Client: The target is a DUF4258 domain-containing protein from Archaea.

Target sequence: MEFVNKFNRNIRLTNERWKHITDTHPELQNLLNELGGALKEPEIVKNSVNNEDVVLFYRFYEHIYKGKYMCVVVKLNDELIITAYITDRIKRGEVVWKKN

Starting nanobody, numbered sequentially: EVQLVESGGGLVQPGGSLRLSCAASGRTSGLEAMAWFRQAPGQEREFVAGIILDLDTTLYADSVRGRFTNSRDNSKNTLYLQMNSLRAEDTAVYYCAAMRRGSPLDPDDPDDYSYWGQGTLVTVSS

Folding the sequences together gives this model.
């Protein structure tokens, strides 16, 4: 399946990657819409300082564990979601884009 | 749990090559990623190269792309770093690191890596 991210690129979620995500993070089994929402309408987008190929998309959802971030990790050159998880913090790094 | 042992460091002239090895032992089936970091004196640890194990997908820091190649031998749980066209600024202690499945995945973030080797010194000097 495919999702359009904030930058209008199509990002793939393969069946293998979805199985990996739900096996390692079972709480995401019912959060596919929130995963897509974090790509399309993130609150903050970051990359690592030394690796522009991996980009992290964060969106806050009040209904997830009484307010947590969805983080979606994308390898841009492959246009592939490599993992996703729920977190209460945003990692340090270069901010690529931030919602006002 | 997991032990990582690096080898292959040494003294090499600029333009030369070295191959580093990281032997992983223990409960390696629970790993998400493995990576090489390096640390020069007075600097923080810096991501060099990594692999997402399930995807067999390699990642490289911009500073080493095209010169360094990650690979591994799955049957021996060994990660390799082939370093070509070495420069003086590549001088550092190189660390092998591994990340547990279910950890946050930012390959550049050393805080996401739970297991570390003792390091192997690479010196690039005339």
């Amino acid at each position: 399946m495919e999702f359009v991210n904030k930058f209008n690129r199509n990002i793939r979620l393969t069946n293998e990657r979805w199985k990996h995500i739900t096996d390692t993070h079972p709480e995401l089994q019912n959060l596919l819409n929130e995963l897509g929402g974090a790509l399309k309408e993130p609150e903050i987008v970051k990359n690592s300082v030394n690796n522009e190929d991996v980009v992290l998309f964060y969106r806050f959802y009040e209904h997830i564990y009484k307010g947590k971030y969805m983080c979606v990790v994308v390898k841009l050159n492959d246009e592939l979601i490599i993992t996703a998880y729920i977190t209460d913090r945003i990692k340090r790094g270069e901010v690529v884009w931030k919602k006002n | 749990e997991v032990q990582l042992v690096e080898s292959g460091g040494g003294l090499v002239q600029p333009g030369g090559s070295l191959r580093l090895s990281c032997a992983a032992s223990g409960r390696t089936s629970g790993l998400e990623a493995m990576a090489w970091f390096r640390q020069a004196p007075g600097q923080e640890r810096e991501f060099v190269a990594g692999i997402i194990l399930d995807l067999d997908t390699t990642l490289y820091a911009d500073s080493v792309r095209g010169r360094f190649t990650n690979s591994r031998d799955n049957s021996k749980n060994t990660l390799y770093l082939q370093m070509n066209s070495l420069r003086a600024e590549d001088t550092a202690v190189y660390y092998c690191a591994a990340m547990r499945r279910g950890s946050p995945l930012d390959p550049d973030d050393p805080d996401d890596y739970s297991y570390w080797g003792q390091g192997t010194l690479v010196t690039v000097s005339s």

Consultant: All structures and binding outcomes here are computed, and none has been measured.

Client: What does P107I do in the nanobody's CDR3?

Consultant: It is predicted to impair binding. Pro107 rests against target Val54, whereas isoleucine only grazes Val54 and Asn51. Binder Arg101 also loses its hydrogen bond to target His20. Proline's rigid ring may help shape this loop, and it stays.

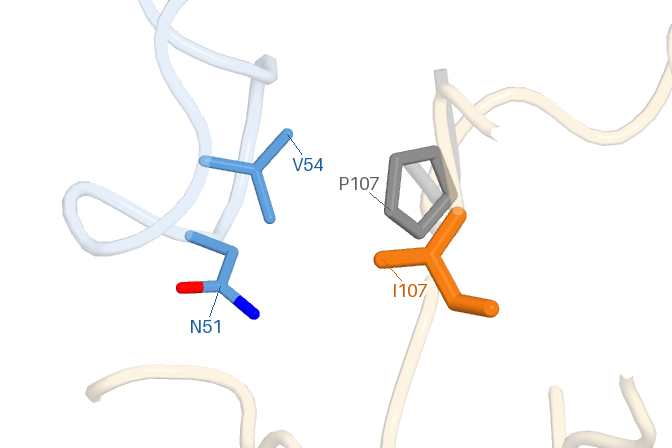
P107I near target Asn51 and Val54, with the old side chain gray, the new one orange and target residues blue. Here and below, any dashes link polar atoms that lie close in one sampled model; the discussion ignores those that don't recur across predictions.

Client: And R101L, in the same loop?

Consultant: Predicted binding is about the same. Arginine's hydrogen bond to target His20 gives way to leucine packing against target Thr24, while binder Glu32 and Asp54 settle against His20. These contacts may offset the missing bond. The starting design remains the parent.

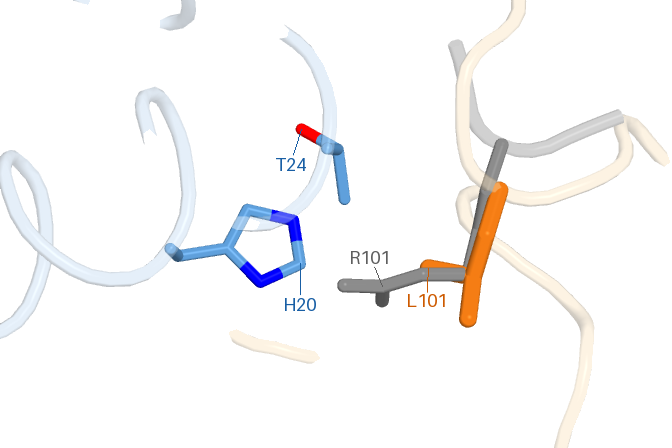
R101L with target His20 and Thr24.

Client: What about reversing a CDR3 charge with D112K?

Consultant: That is a large predicted loss. Asp112 forms a salt bridge with target Lys91, and the lysine candidate has no reliable modelled placement. Replacing an attraction with two neighboring positive charges is the likely cause, so Asp112 stays.

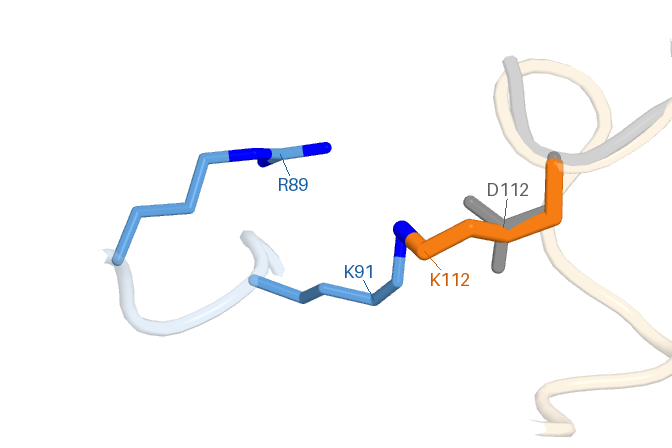
D112K laid onto the parent's pose, with target Arg89 and Lys91.

Client: How does M99I, at the start of CDR3, fare?

Consultant: It is superior by the score and becomes the parent. Neither side chain touches the target consistently, so the effect is probably indirect, perhaps through branched isoleucine supporting the loop. Binder Leu105 and Asp108 gain backbone hydrogen bonds with target Tyr85 and Ser48 respectively, although a few other contacts disappear.

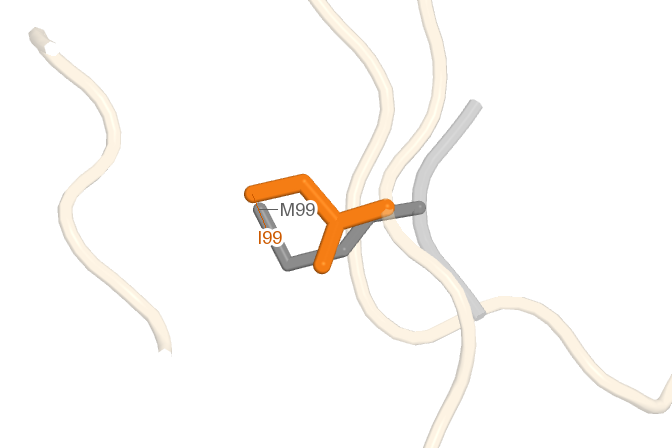
M99I, with no target residue close enough to draw.

Client: Suppose we combine T57L in CDR2 with G102Y/D108F/D112S in CDR3.

Consultant: Predicted binding is much weaker, and the nanobody shifts on the target. Residue 57 moves from target Lys75 to Leu80, and Tyr102 lies against target Thr24 and Pro26. Phe108 packs around target Ser48 but loses the backbone hydrogen bond there. Ser112 cannot maintain the salt bridge to target Lys91, and binder Asp54 loses its bridge to target Arg17. The new packing apparently fails to compensate, but no single change can be blamed. None is kept.

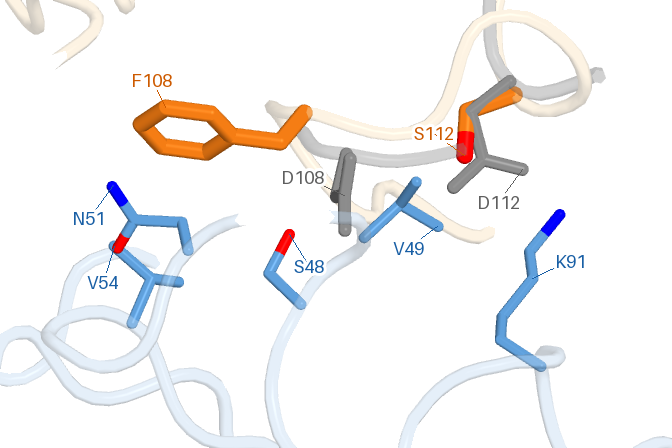
D108F/D112S with target Ser48, Val49, Asn51, Val54 and Lys91.

Client: What about R101L/L105F/D108G/D111R, all in CDR3?

Consultant: This set is predicted to improve binding and becomes the parent. Leu101 keeps the packing on target Thr24 while giving up the His20 hydrogen bond. Phe105 retains leucine's contacts with target Thr83 and Tyr85 and also reaches Ile82, a plausible fit for a larger hydrophobic group. Gly108 preserves the backbone bond to target Ser48 without a side chain. Arg111, replacing an aspartate with no lasting contact, lies against target Arg92 despite their like charges.

Elsewhere, binder Glu32 gains a salt bridge to target Arg17, and binder Thr58 a backbone hydrogen bond with target Lys75. The credit belongs to the set, as R101L alone made little difference earlier.

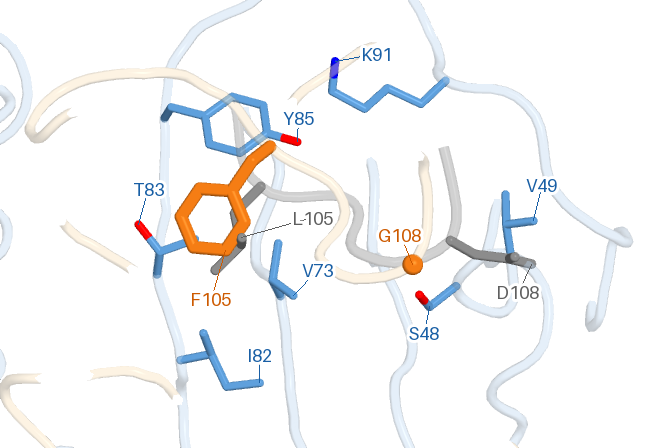
L105F/D108G with target Ser48, Val49, Val73, Ile82, Thr83, Tyr85 and Lys91.

Client: How about the conservative I52L in CDR2?

Consultant: It is inferior by the score, so Ile52 stays. Both isomers pack against target Ile82, but with leucine the binder loses Glu32's bridge to target Arg17, Leu55's contact with target Leu80 and Thr58's bond with target Lys75. The different branching may unsettle the neighboring residues.

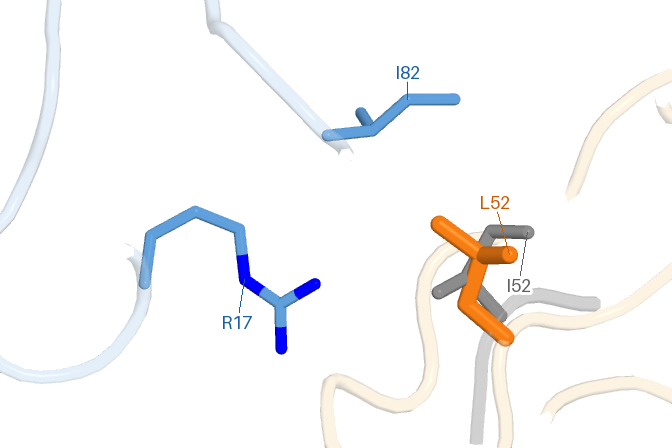
I52L with target Arg17 and Ile82.

Client: And G108L?

Consultant: Predicted binding weakens. Leucine touches target Ser48, Asn51 and Val54, but glycine's backbone hydrogen bond to Ser48 disappears, as does binder Thr58's to target Lys75. A close backbone approach seems more valuable here than added hydrophobic surface. Gly108 remains.

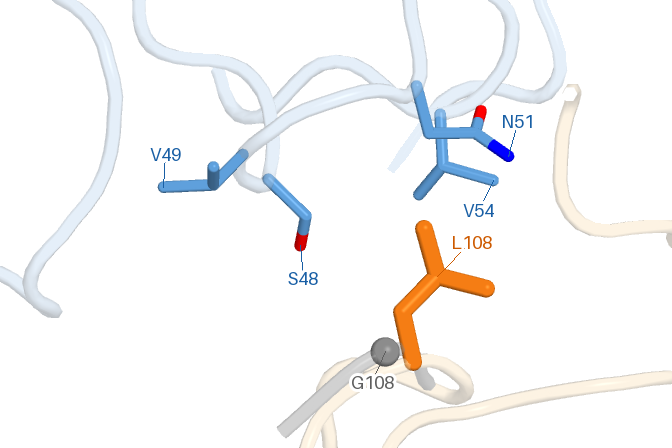
G108L with target Ser48, Val49, Asn51 and Val54.

Client: What happens with G102W?

Consultant: The model gives a large loss, and the change is dropped. Gly102 only skims target Thr24 and His25. Tryptophan packs against Thr24, but binder Glu32 loses its bridge to target Arg17 and binder Thr58 its bond with target Lys75. Accommodating the ring may disturb the wider interface.

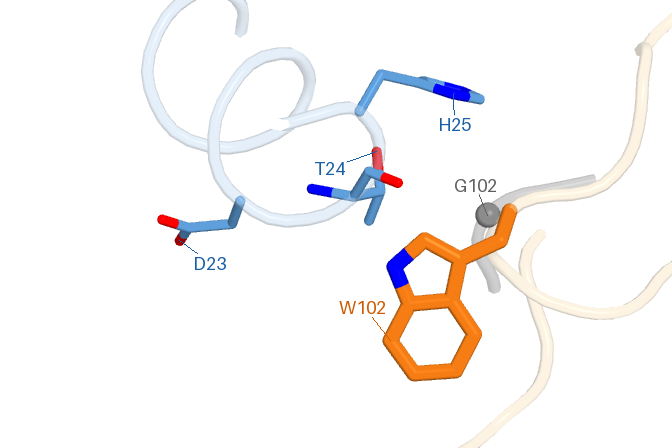
G102W with target Asp23, Thr24 and His25.

Client: And S103T, next door?

Consultant: A predicted gain makes this candidate the parent. Serine and threonine both make only marginal contact with target His25. However, binder Pro104 gains a backbone hydrogen bond with target Lys91, and binder Asp106 packs against that lysine, while some other contacts fade. Threonine's extra methyl may favor a useful loop shape.

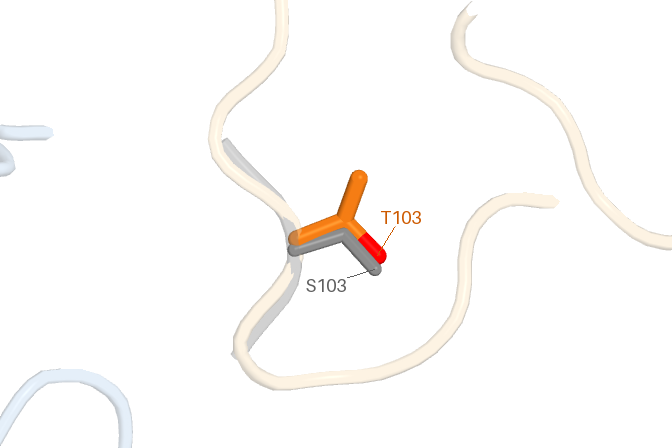
S103T, with no target residue near enough to show.

Client: How does G102S compare?

Consultant: It is far inferior by the score, so Gly102 stays. Serine just brushes target His25, yet binder Phe105 loses its packing on target Ile82 and Thr83, and binder Pro104 its bond with target Lys91. Since both serine and tryptophan fare badly, the loop may need a backbone conformation that glycine adopts most easily.

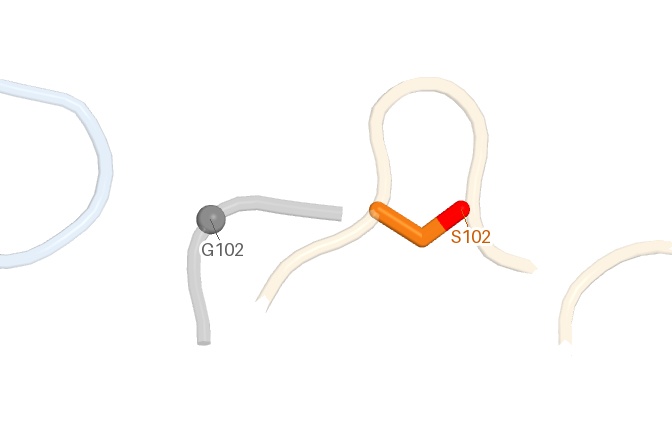
G102S, with the parent laid onto the new pose and no target residue close enough to draw.

Client: What does G108R do?

Consultant: It is predicted to impair binding severely and is set aside. Glycine bonds to target Ser48 through its backbone, whereas with arginine the model finds no convincing complex. The long, charged side chain may fit poorly here, although the original aspartate could keep that bond.

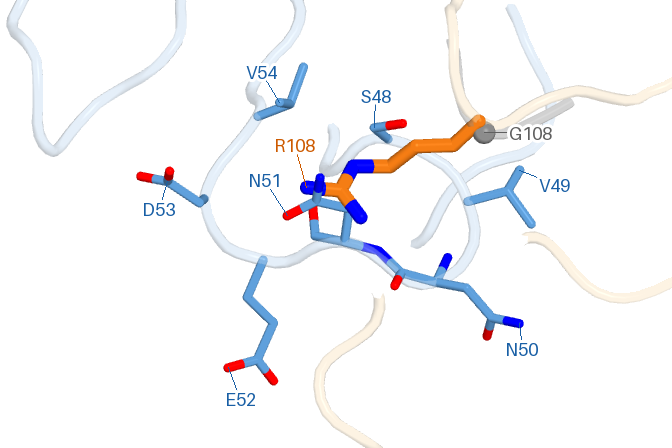
G108R laid onto the parent's pose, with target Ser48 through Val54.

Client: And D106R?

Consultant: Predicted binding is far weaker, with no dependable pose. Asp106 hydrogen-bonds to target Ser48 and the Val49 backbone, and packs against target Leu56 and Lys91. Arginine probably cannot replace this compact hydrogen-bond acceptor, and it would bring positive charge near Lys91. Aspartate stays.

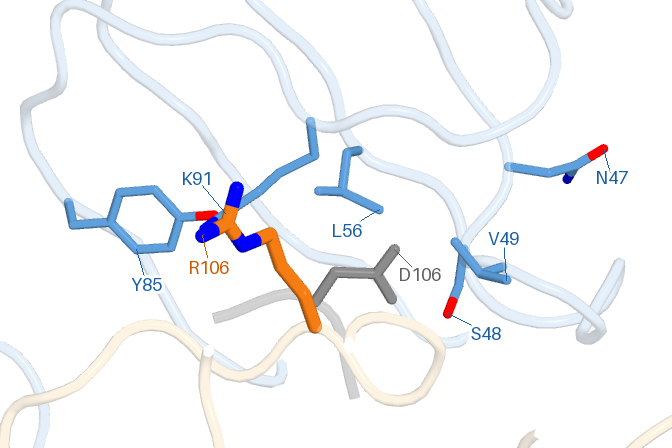
D106R laid onto the parent's pose, with target Asn47, Ser48, Val49, Leu56, Tyr85 and Lys91.

Client: Back in CDR2, what about D54H?

Consultant: That is a predicted loss. Histidine preserves the packing against target His20 but lacks the negative charge for aspartate's salt bridge to target Arg17. This likely explains the decline, and Asp54 is retained.

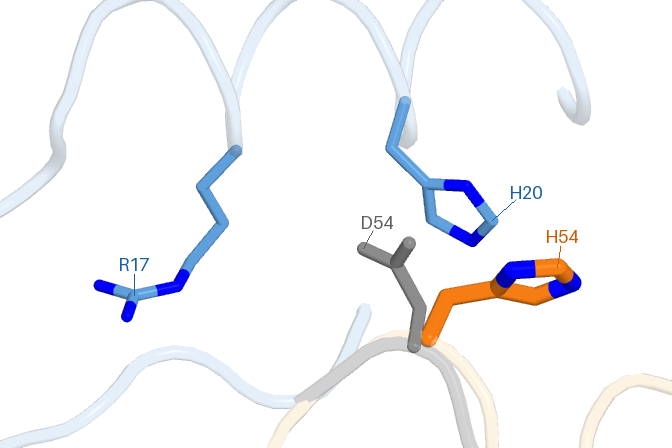
D54H with target Arg17 and His20.

Client: And T58S, also in CDR2?

Consultant: The score is essentially level, so the parent stands. Both residues hydrogen-bond with target Lys75 through the backbone, which suggests threonine's methyl contributes little.

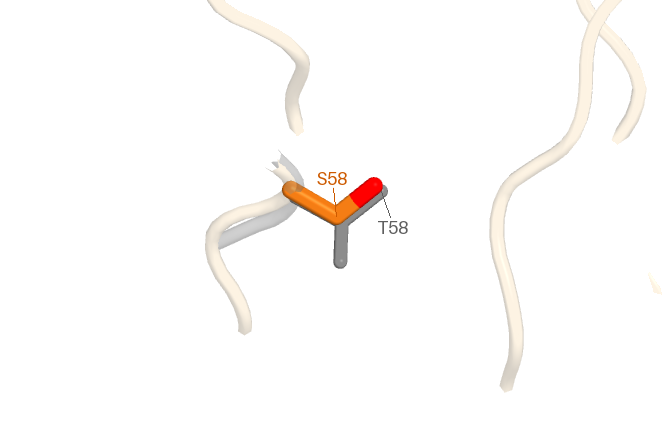
T58S, with no target residue close enough to draw.

Client: What follows from E32G in CDR1?

Consultant: A large predicted loss. Glu32 makes a salt bridge to target Arg17 and a hydrogen bond to target His20, and glycine offers neither. New contacts elsewhere, including binder Thr57 with target Asp78, apparently cannot replace that anchor. Glu32 stays.

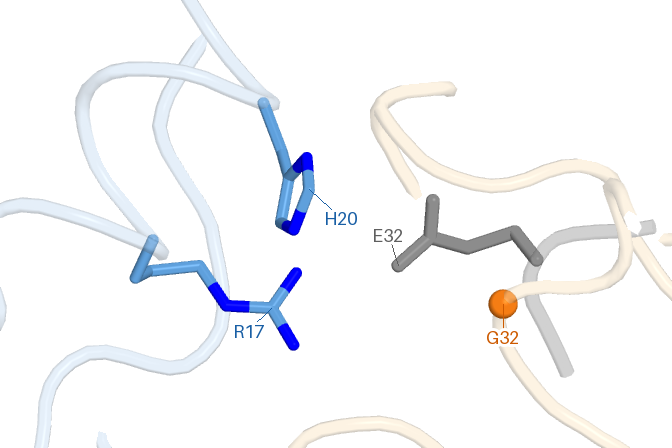
E32G with target Arg17 and His20.

Client: How about D54M/G102R/D106G/R111N together?

Consultant: This candidate is much inferior by the score and has no trustworthy placement. It removes the acid pairing with target Arg17, the glycine at 102, the acceptor facing target Ser48 and Val49, and the arginine lying against target Arg92. Earlier changes at 54, 102 and 106 were each unfavorable, but these four cannot be disentangled. None carries forward.

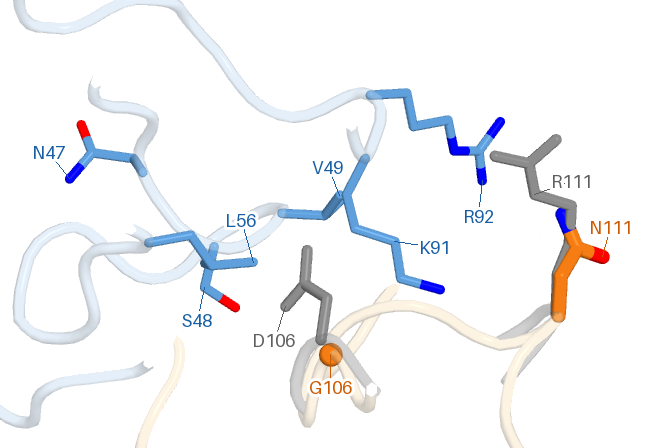
D106G/R111N laid onto the parent's pose, with target Asn47, Ser48, Val49, Leu56, Lys91 and Arg92.

Client: And L59M/F105Y/D106G/G108N?

Consultant: Predicted binding is much weaker, and the pose is too uncertain to read contacts from. In the parent, CDR2's Leu59 packs against target Val54, Lys75 and Ile82, Phe105 also meets Ile82, and Asp106 and Gly108 bond to target Ser48. Losing the Asp106 side chain is a plausible contributor, though no candidate tests D106G alone. The parent is kept.

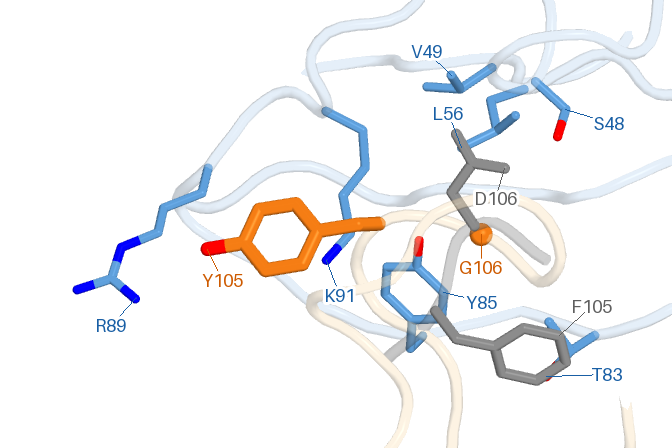
F105Y/D106G laid onto the parent's pose, with target Ser48, Val49, Leu56, Thr83, Tyr85, Arg89 and Lys91.

Client: What about L101K?

Consultant: Predicted binding is practically unchanged, so Leu101 remains. Both side chains pack against target Thr24, lysine presumably through its hydrocarbon stem. The position seems indifferent to positive charge.

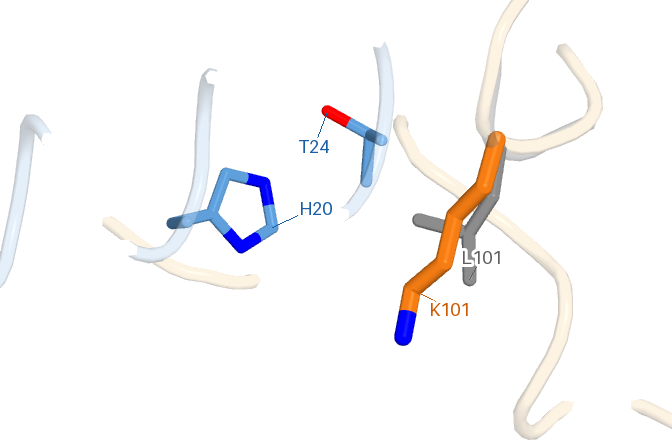
L101K with target His20 and Thr24.

Client: Which design is best overall?

Consultant: The one carrying M99I/R101L/S103T/L105F/D108G/D111R, all in CDR3. It is far superior to the start by the score, and its modelled interface is confident.

Final sequence: EVQLVESGGGLVQPGGSLRLSCAASGRTSGLEAMAWFRQAPGQEREFVAGIILDLDTTLYADSVRGRFTNSRDNSKNTLYLQMNSLRAEDTAVYYCAAIRLGTPFDPGDPRDYSYWGQGTLVTVSS

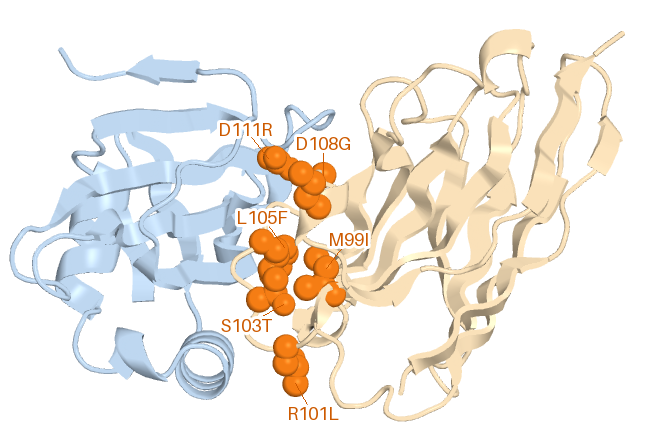
The final complex, with the target pale blue, the binder pale orange and side chains that differ from the start as orange spheres.

Client: So what does this target want from a binder?

Consultant: The predictions favor acidic side chains at its basic sites. Binder Glu32 and Asp54 pair with target Arg17 beside His20, binder Asp112 with target Lys91, and binder Asp109 with target Arg92. Binder Asp106 supplies a short acceptor for target Ser48 and the Val49 backbone.

They also favor hydrophobic packing on the target's strands, with binder Ile52, Leu59 and Phe105 around target Ile82, and binder Pro107 against target Val54. Phe105's individual contribution is untested. Loop shape seems to matter too, favoring Ile99, Thr103 and Gly102 in the binder despite little direct contact. Gly108 keeps a backbone bond to target Ser48, while binder positions 58 and 101 tolerate the substitutions tried.

The predictions argue against removing the acids at binder positions 32 and 54, placing positive charge at 106 or 112, adding a side chain at 102, or putting bulk at 108. Extra packing is a poor trade when it costs the existing salt bridges and backbone hydrogen bonds.